Point mutations in a minibinder against a Spirochaetota BRCT domain-containing protein

A loop histidine, set among two tyrosines and a tryptophan, marked the binding site on the target, a BRCT domain-containing protein from Spirochaetota. A second stretch of the site was rich in lysine and arginine.

Target sequence, which may be one domain of the protein: MPEFHYFSGKNILFTGKFKNMNRYEAAQKVVNRGGKCYNHYWRGIDMLIAGDNKGKISRKLKIAIEKGIEVISEQDLYKYILLY

Starting minibinder, 93 residues: SKKKALKEIDELEKDYLYTLDYMEKEGEISKKQRKRVRRVIKRNIKSHKREVKNGDISTKDAGDIDDDLTDASQKIFEKMDKAADENEKRRLQ

Predicted complex (target, then binder):
Amino acid sequence: MPEFHYFSGKNILFTGKFKNMNRYEAAQKVVNRGGKCYNHYWRGIDMLIAGDNKGKISRKLKIAIEKGIEVISEQDLYKYILLY
Amino acid sequence: SKKKALKEIDELEKDYLYTLDYMEKEGEISKKQRKRVRRVIKRNIKSHKREVKNGDISTKDAGDIDDDLTDASQKIFEKMDKAADENEKRRLQ
């Protein structure tokens, strides 16, 4: 059993809209698992959780791709929340 | 509707300003950086609110506004990060 959650110690950026929870709910789930949540990109960001942006690639997602920052989906978020 | 659009803009502004204050509190940005970015965020929000009030709702949605705020704040952060990196390089020489 892992001693640390996948989000533990991570600076996490959100983009887009989630289908099954609002940004506040998602932020609380991340924080409860040891992560920190941001709406601003800054060079300390470790991970982007990307929701829907009406089929468009948000500026934050473009930055994450350019910087090689790990990108996970809303479905991945739920998977990690459920595992722990 | 205008009322719903203005409420969405207010909520977006709150999220951005809260996160900015948090970043300063945690030492991730300086007080000067926070003030500079805050001013840009407020100016951007005021402009978007004016567009909504003038009936120009079709120009941008919430995602477009979020992108504009990201671009505006990113320019400031990148400039300050570059300056900080150049100062560190000189100090190590």

All structures and changes in binding described here came from computation, and none was measured.

In the starting model, helix 1 of the binder and the following loop lay against target Tyr38, His40 and Trp42. Helix 3 also reached His40 and presented a series of aspartates to target Lys56, Arg59 and Lys60. Each design added one mutation to the best sequence so far, the incumbent, and was compared with it.

1. Binder aspartate 67, in helix 3, was changed to asparagine. The aspartate had rested against target Ser58 and Arg59 and hydrogen-bonded to the Arg59 backbone. The sequence containing this mutation was predicted to bind more loosely and was set aside. Asn67 kept both interactions with Arg59 but lost Ser58. Because the two side chains are nearly the same size, the likely cost was the loss of negative charge beside a basic stretch of the target.

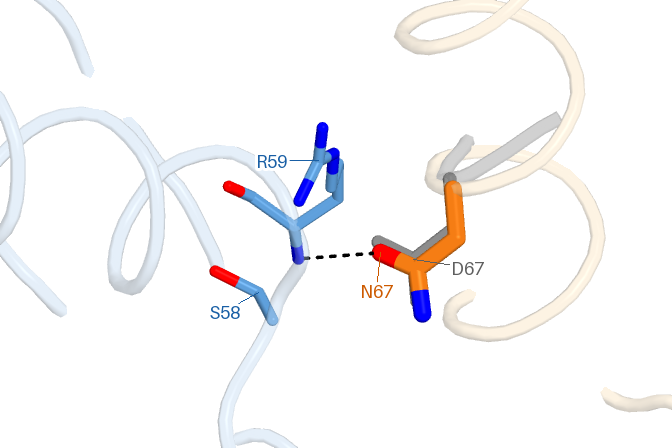
Binder aspartate 67 to asparagine, with the old side chain in gray, the new one in orange, and target Ser58 and Arg59 in blue. These views use one predicted model apiece and draw its polar contacts as dashes; the text counts only contacts that most of the models share.

2. Binder aspartate 64, which formed a salt bridge from helix 3 to target Lys56, was changed to leucine. The prediction was a worse binder, and the incumbent stood. Leu64 made no lasting contact with the target. A salt bridge appeared elsewhere, between binder Glu8 and target Lys17, but apparently did not make up for the one removed.

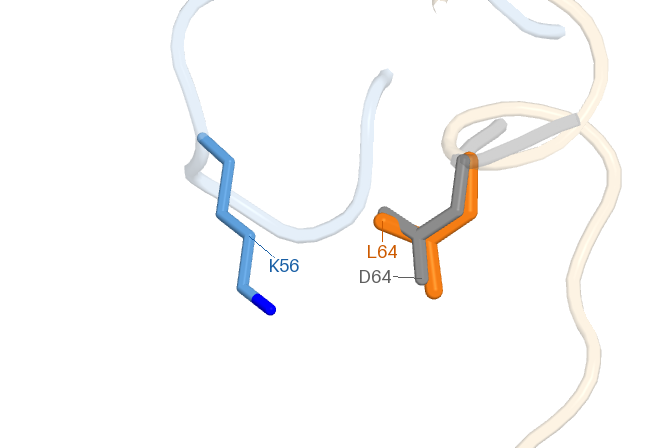
Binder aspartate 64 to leucine, with target Lys56.

3. Binder aspartate 66, the helix 3 salt-bridge partner of target Lys60, was changed to isoleucine. In this mutant, computed binding was greatly diminished, and the mutation was dropped. The binder could not be placed reliably on the target, so no new contacts could be assigned. Isoleucine cannot pair with a lysine's charge, which plausibly removed an anchor.

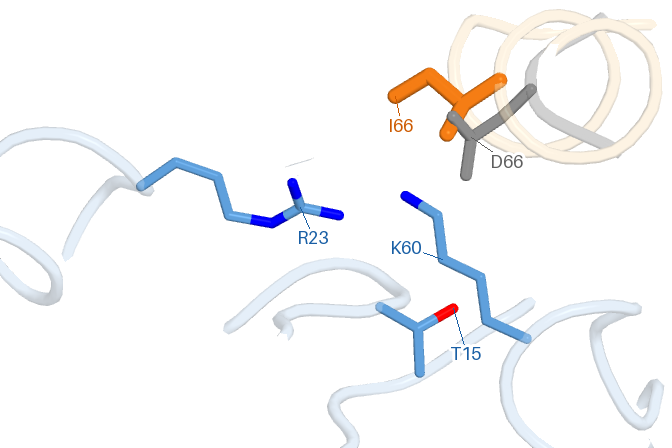
Binder aspartate 66 to isoleucine, in an overlay with target Thr15, Arg23 and Lys60.

4. Binder tyrosine 22, in helix 1, was changed to glutamate. Its ring had leaned on target Tyr38. With glutamate in place, the binder roughly matched the incumbent in predicted binding and did not replace it. Glu22 had no persistent partner, suggesting that the contact between the two rings had contributed little.

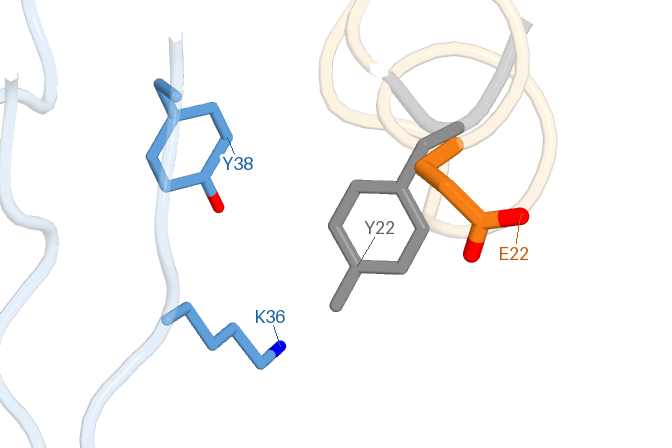
Binder tyrosine 22 to glutamate, with target Lys36 and Tyr38.

5. Binder phenylalanine 77, which lay against target His40 from helix 3, was changed to leucine. Given this mutation, binding was expected to be much weaker, and the incumbent was kept. No dependable arrangement of the complex emerged. Leucine is also hydrophobic, so the histidine probably needed the reach or flat face of the aromatic ring.

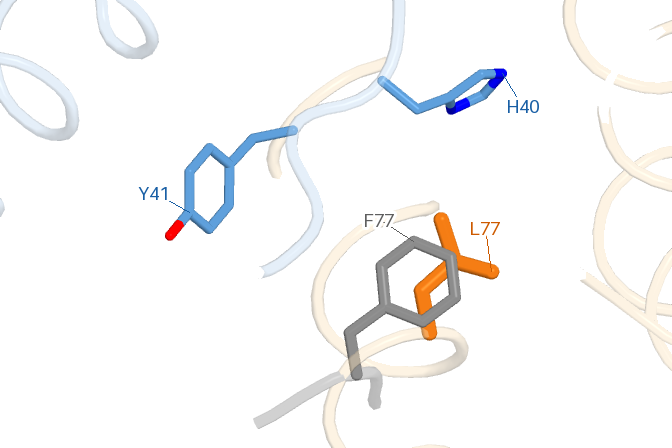
Binder phenylalanine 77 to leucine, with target His40 and Tyr41.

6. Binder aspartate 67, the contact for target Ser58 and Arg59, was changed to glutamate. Predicted affinity turned out about the same, and the aspartate was retained. Glu67 still touched Ser58 and hydrogen-bonded to the Arg59 backbone, but the binder shifted. Its Glu8, Glu11 and Lys14 met target Lys17, Asn22 and Tyr24, respectively, while its Tyr16 left target His40 and its Thr19 left target Asn39. Set beside the asparagine result, this suggested that charge mattered more than length at position 67.

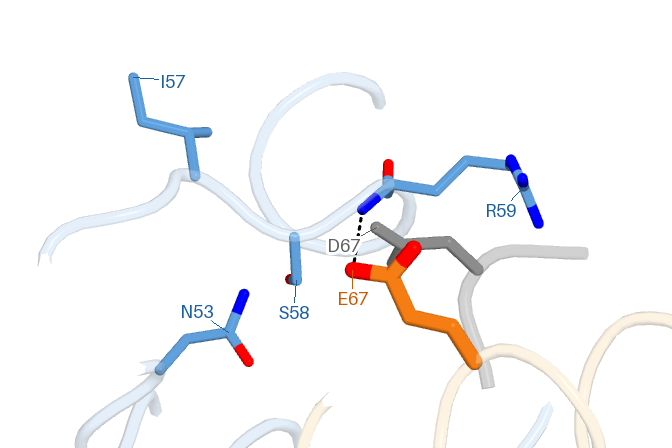
Binder aspartate 67 to glutamate, with target Asn53, Ile57, Ser58 and Arg59.

7. Binder aspartate 67, with the same contacts to target Ser58 and Arg59, was next changed to glutamine. The sequence containing glutamine was predicted to bind far more loosely and was discarded. Its position on the target was uncertain. Each neutral amide had now fared worse than the acid of matching length, strengthening the inference that this position needed a negative charge.

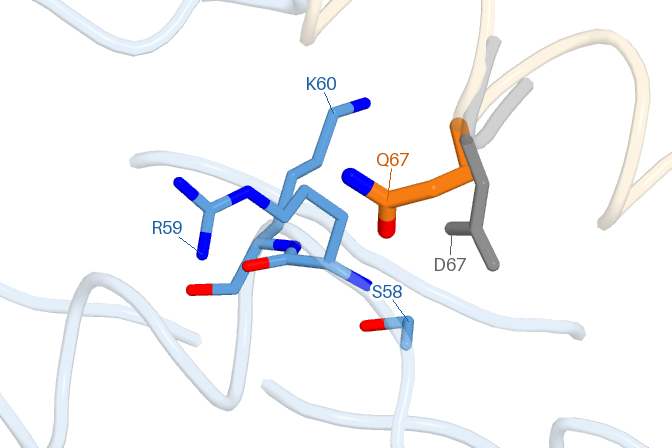
Binder aspartate 67 to glutamine, in an overlay with target Ser58, Arg59 and Lys60.

8. Binder aspartate 66, paired with target Lys60, was changed to tryptophan. The computed result was a far worse binder, which was not pursued. The model did not settle on a binding geometry. Bulk may have contributed, but isoleucine and tryptophan differ greatly in shape, and the missing carboxylate was the simplest explanation for both.

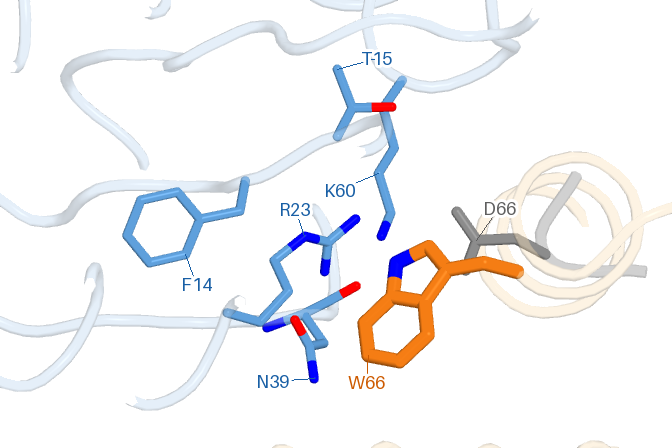
Binder aspartate 66 to tryptophan, in an overlay with target Phe14, Thr15, Arg23, Asn39 and Lys60.

9. Binder methionine 23, in helix 1, was changed to tryptophan. The methionine had nestled among target Tyr38, His40 and Trp42. With tryptophan in place, the binder was predicted to underperform the incumbent, which remained. The complex was too uncertain for contacts to be read. A flexible chain may fit among these rings more easily than a large, rigid indole.

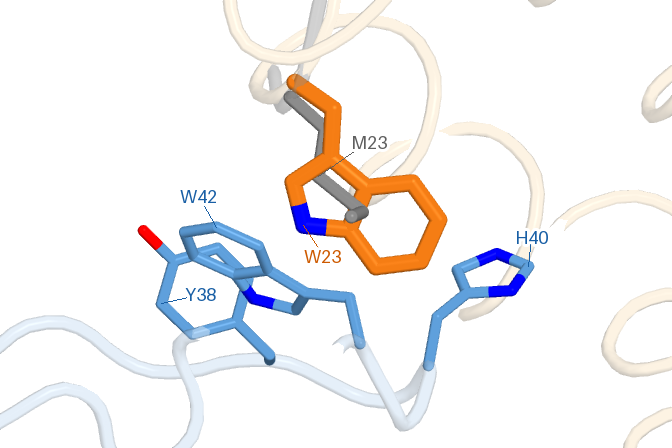
Binder methionine 23 to tryptophan, in an overlay with target Tyr38, His40 and Trp42.

10. Binder tyrosine 18, a helix 1 residue with no stable target contact, was changed to phenylalanine. With this mutation, the design outperformed the incumbent in predicted binding and took its place. The binder shifted, and Phe18 settled against Ala27, Gln28 and Val31 on a target helix. Binder Glu8 gained a salt bridge to target Lys17, and binder Lys14 and Asp15 met target Tyr24 and Arg23. In exchange, binder Tyr16 lost its contacts with target His40, and binder Thr19 no longer pressed against target Asn39. Removing the hydroxyl probably let the ring lie on a largely nonpolar patch without burying a polar group.

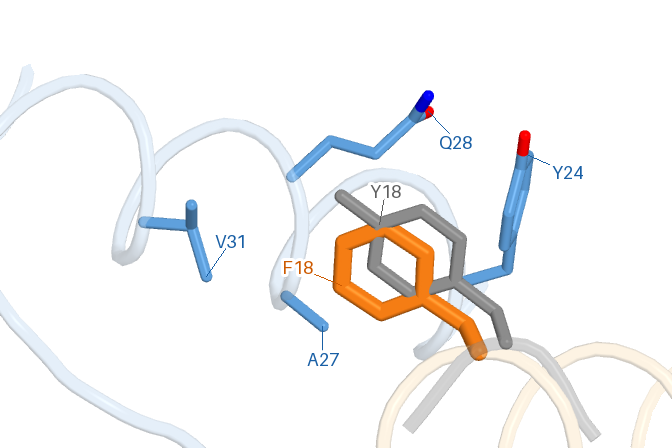
Binder tyrosine 18 to phenylalanine, in an overlay with target Tyr24, Ala27, Gln28 and Val31.

11. In the incumbent now carrying Phe18, binder aspartate 64, still paired with target Lys56, was changed to serine. Given serine, the model expected diminished binding, and the mutation was not kept. Ser64 found no regular partner, and binder Asp61 also lost its salt bridge to Lys56. A small polar residue had thus fallen short as leucine had, pointing to a need for the charge.

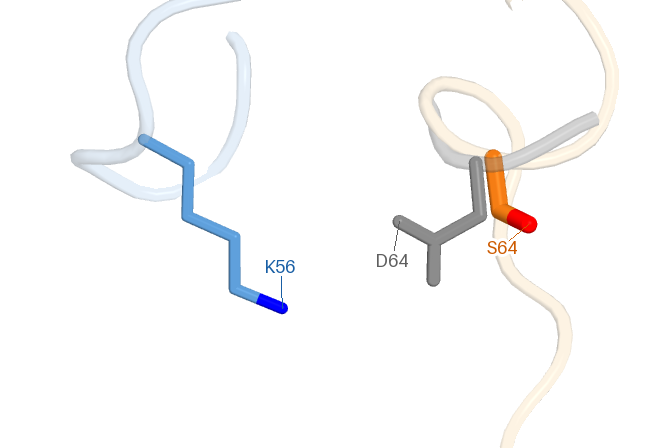
Binder aspartate 64 to serine, with target Lys56.

12. Binder serine 73, in helix 3, was changed to aspartate. The serine had only grazed target Asn39 and His40. Predicted affinity turned out higher, and the design with Phe18 and Asp73 became the incumbent. Asp73 lay against His40 and hydrogen-bonded to it. Binder Thr70 gained a hydrogen bond to the backbone of target Asn39, while binder Gln74 lost its contacts with target Tyr41. The longer side chain likely brought a good hydrogen-bond acceptor within reach of the histidine.

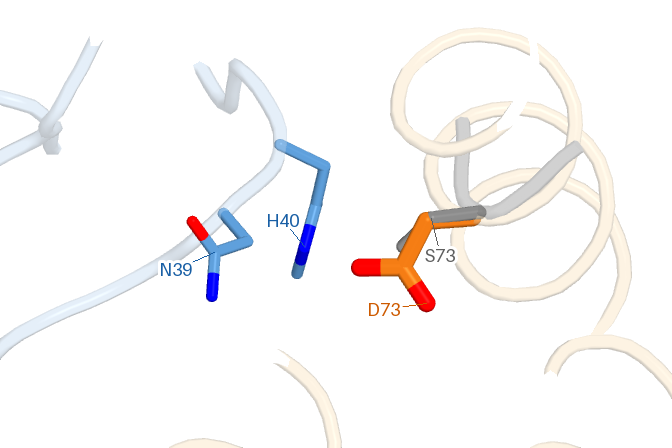
Binder serine 73 to aspartate, with target Asn39 and His40.

13. Binder tyrosine 22, which by now rested on target Val31, was changed to leucine. The sequence containing leucine was predicted to bind about as tightly, and the tyrosine stayed. Leu22 kept the Val31 contact. Binder Asp15 gained a hydrogen bond to the backbone of target Tyr24 and binder Gln74 met target His40, whereas binder Thr19 left target Cys37 and binder Glu28 lost its salt bridge to target Lys36. As with glutamate earlier, the position appeared tolerant.

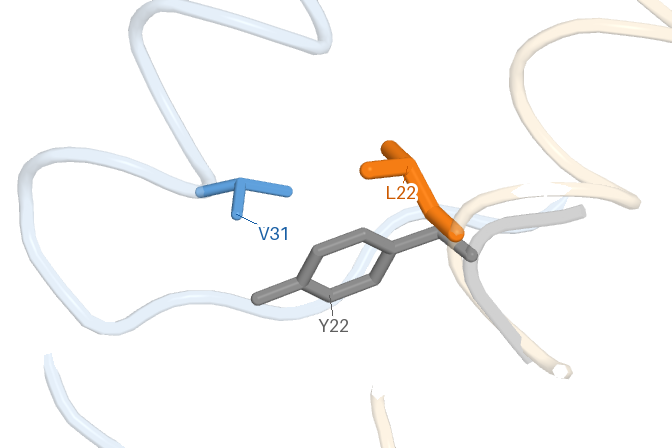
Binder tyrosine 22 to leucine, with target Val31.

14. Binder lysine 4, early in helix 1 and without a consistent target contact, was changed to glutamate. The prediction was essentially no change in binding, so the incumbent stood. Glu4 did not engage the target either, and the reversed charge was presumably too distant to matter.

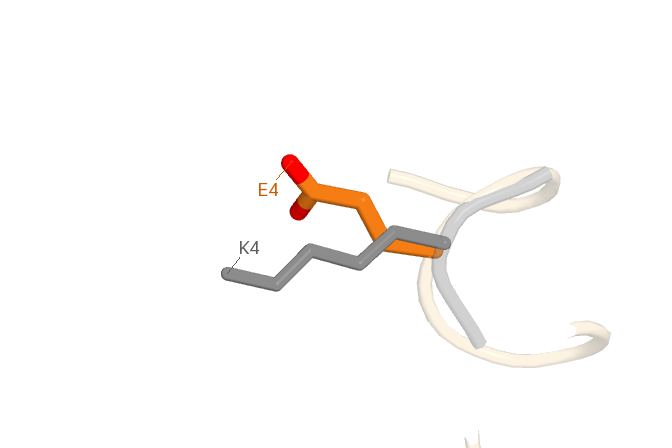
Binder lysine 4 to glutamate, with no target residue near enough to be drawn.

15. Binder aspartate 64, the salt-bridge partner of target Lys56, was changed to asparagine. Modelled binding of this mutant was sharply diminished, and it was rejected. No trustworthy placement on the target was found. Asparagine keeps the shape of aspartate without its charge, so all three replacements at this position implicated the ion pair, although the contacts did not explain why this one cost the most.

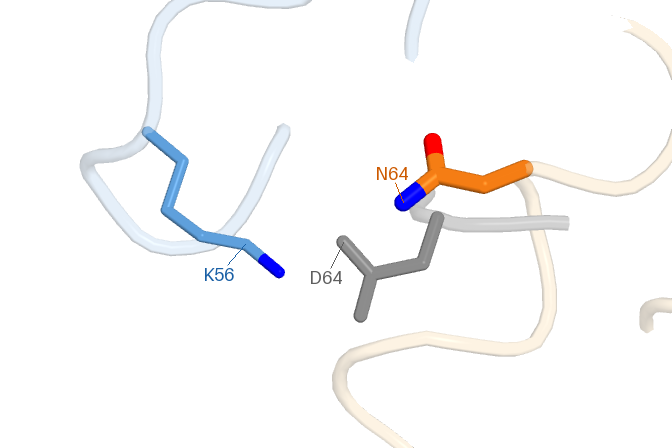
Binder aspartate 64 to asparagine, in an overlay with target Lys56.

16. Binder glutamate 28, in the loop after helix 1, was changed to proline. It had formed a salt bridge with target Lys36 and had both touched and hydrogen-bonded to target Tyr38. With proline in place, the binder fell far below the incumbent in predicted binding and was not carried forward. Pro28 touched only target Trp42. Binder Tyr16 gained contacts with target His40 and Lys60, and binder Tyr22 with Lys36, but binder Asp61 lost target Lys56 and binder Thr70 lost target Asn39 and Lys60. The missing polar interactions, a stiffened loop, or both may have unseated the binder.

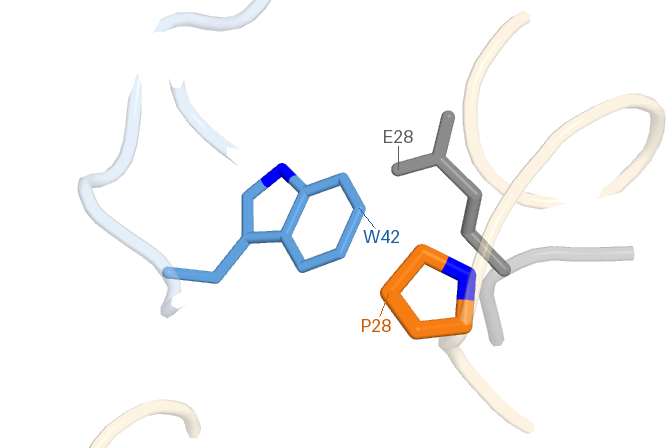
Binder glutamate 28 to proline, in an overlay with target Trp42.

17. Binder glutamate 11, in helix 1, was changed to arginine. It had only brushed target Asn22 and Tyr24. Given arginine, binding was expected to be greatly diminished, and the incumbent was retained. Arg11 had no stable partner. The salt bridges from binder Glu8 to target Lys17 and from binder Asp15 to target Arg23 disappeared, while binder Tyr16 and Thr19 moved onto target His40. A positive charge near Lys17 and Arg23 may have pushed this part of helix 1 away.

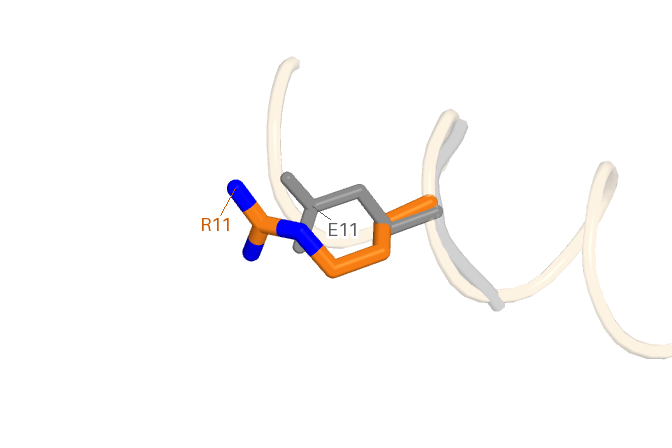
Binder glutamate 11 to arginine, in an overlay with no target residue near enough to be drawn.

The best design overall combined tyrosine 18 to phenylalanine with serine 73 to aspartate. It was predicted to bind far better than the starting design, with a well-defined modelled interface.

Final sequence: SKKKALKEIDELEKDYLFTLDYMEKEGEISKKQRKRVRRVIKRNIKSHKREVKNGDISTKDAGDIDDDLTDADQKIFEKMDKAADENEKRRLQ

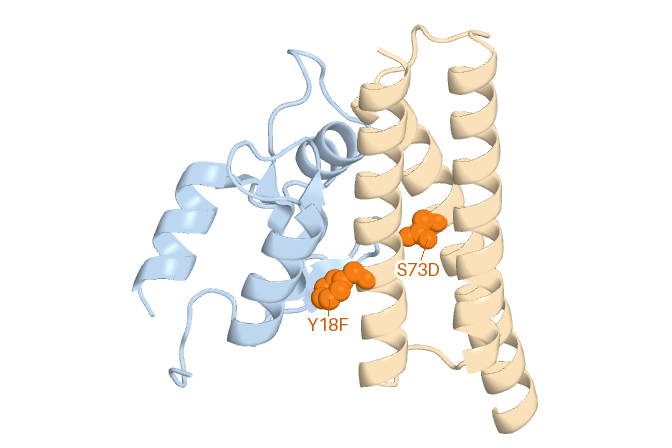
The final complex, with the target in pale blue, the binder in pale orange, and binder Phe18 and Asp73 as orange spheres.

Taken together, the predictions favored an acidic face on helix 3, with binder Asp64 against target Lys56, Asp66 against target Arg23 and Lys60, and aspartate or glutamate at position 67 beside target Ser58 and Arg59. Around target His40, they favored an aspartate at binder position 73, an aromatic ring at 77, and methionine over tryptophan at 23. On helix 1 and its loop, they favored phenylalanine at 18 for the patch around target Ala27, and glutamate at 28 for target Lys36 and Tyr38. Binder positions 4 and 22 tolerated the replacements tried. The predictions argued against neutralizing binder positions 64, 66 or 67, even with a similar amide, and against leucine at 77, proline at 28, or arginine at 11 near the target's own positive charges.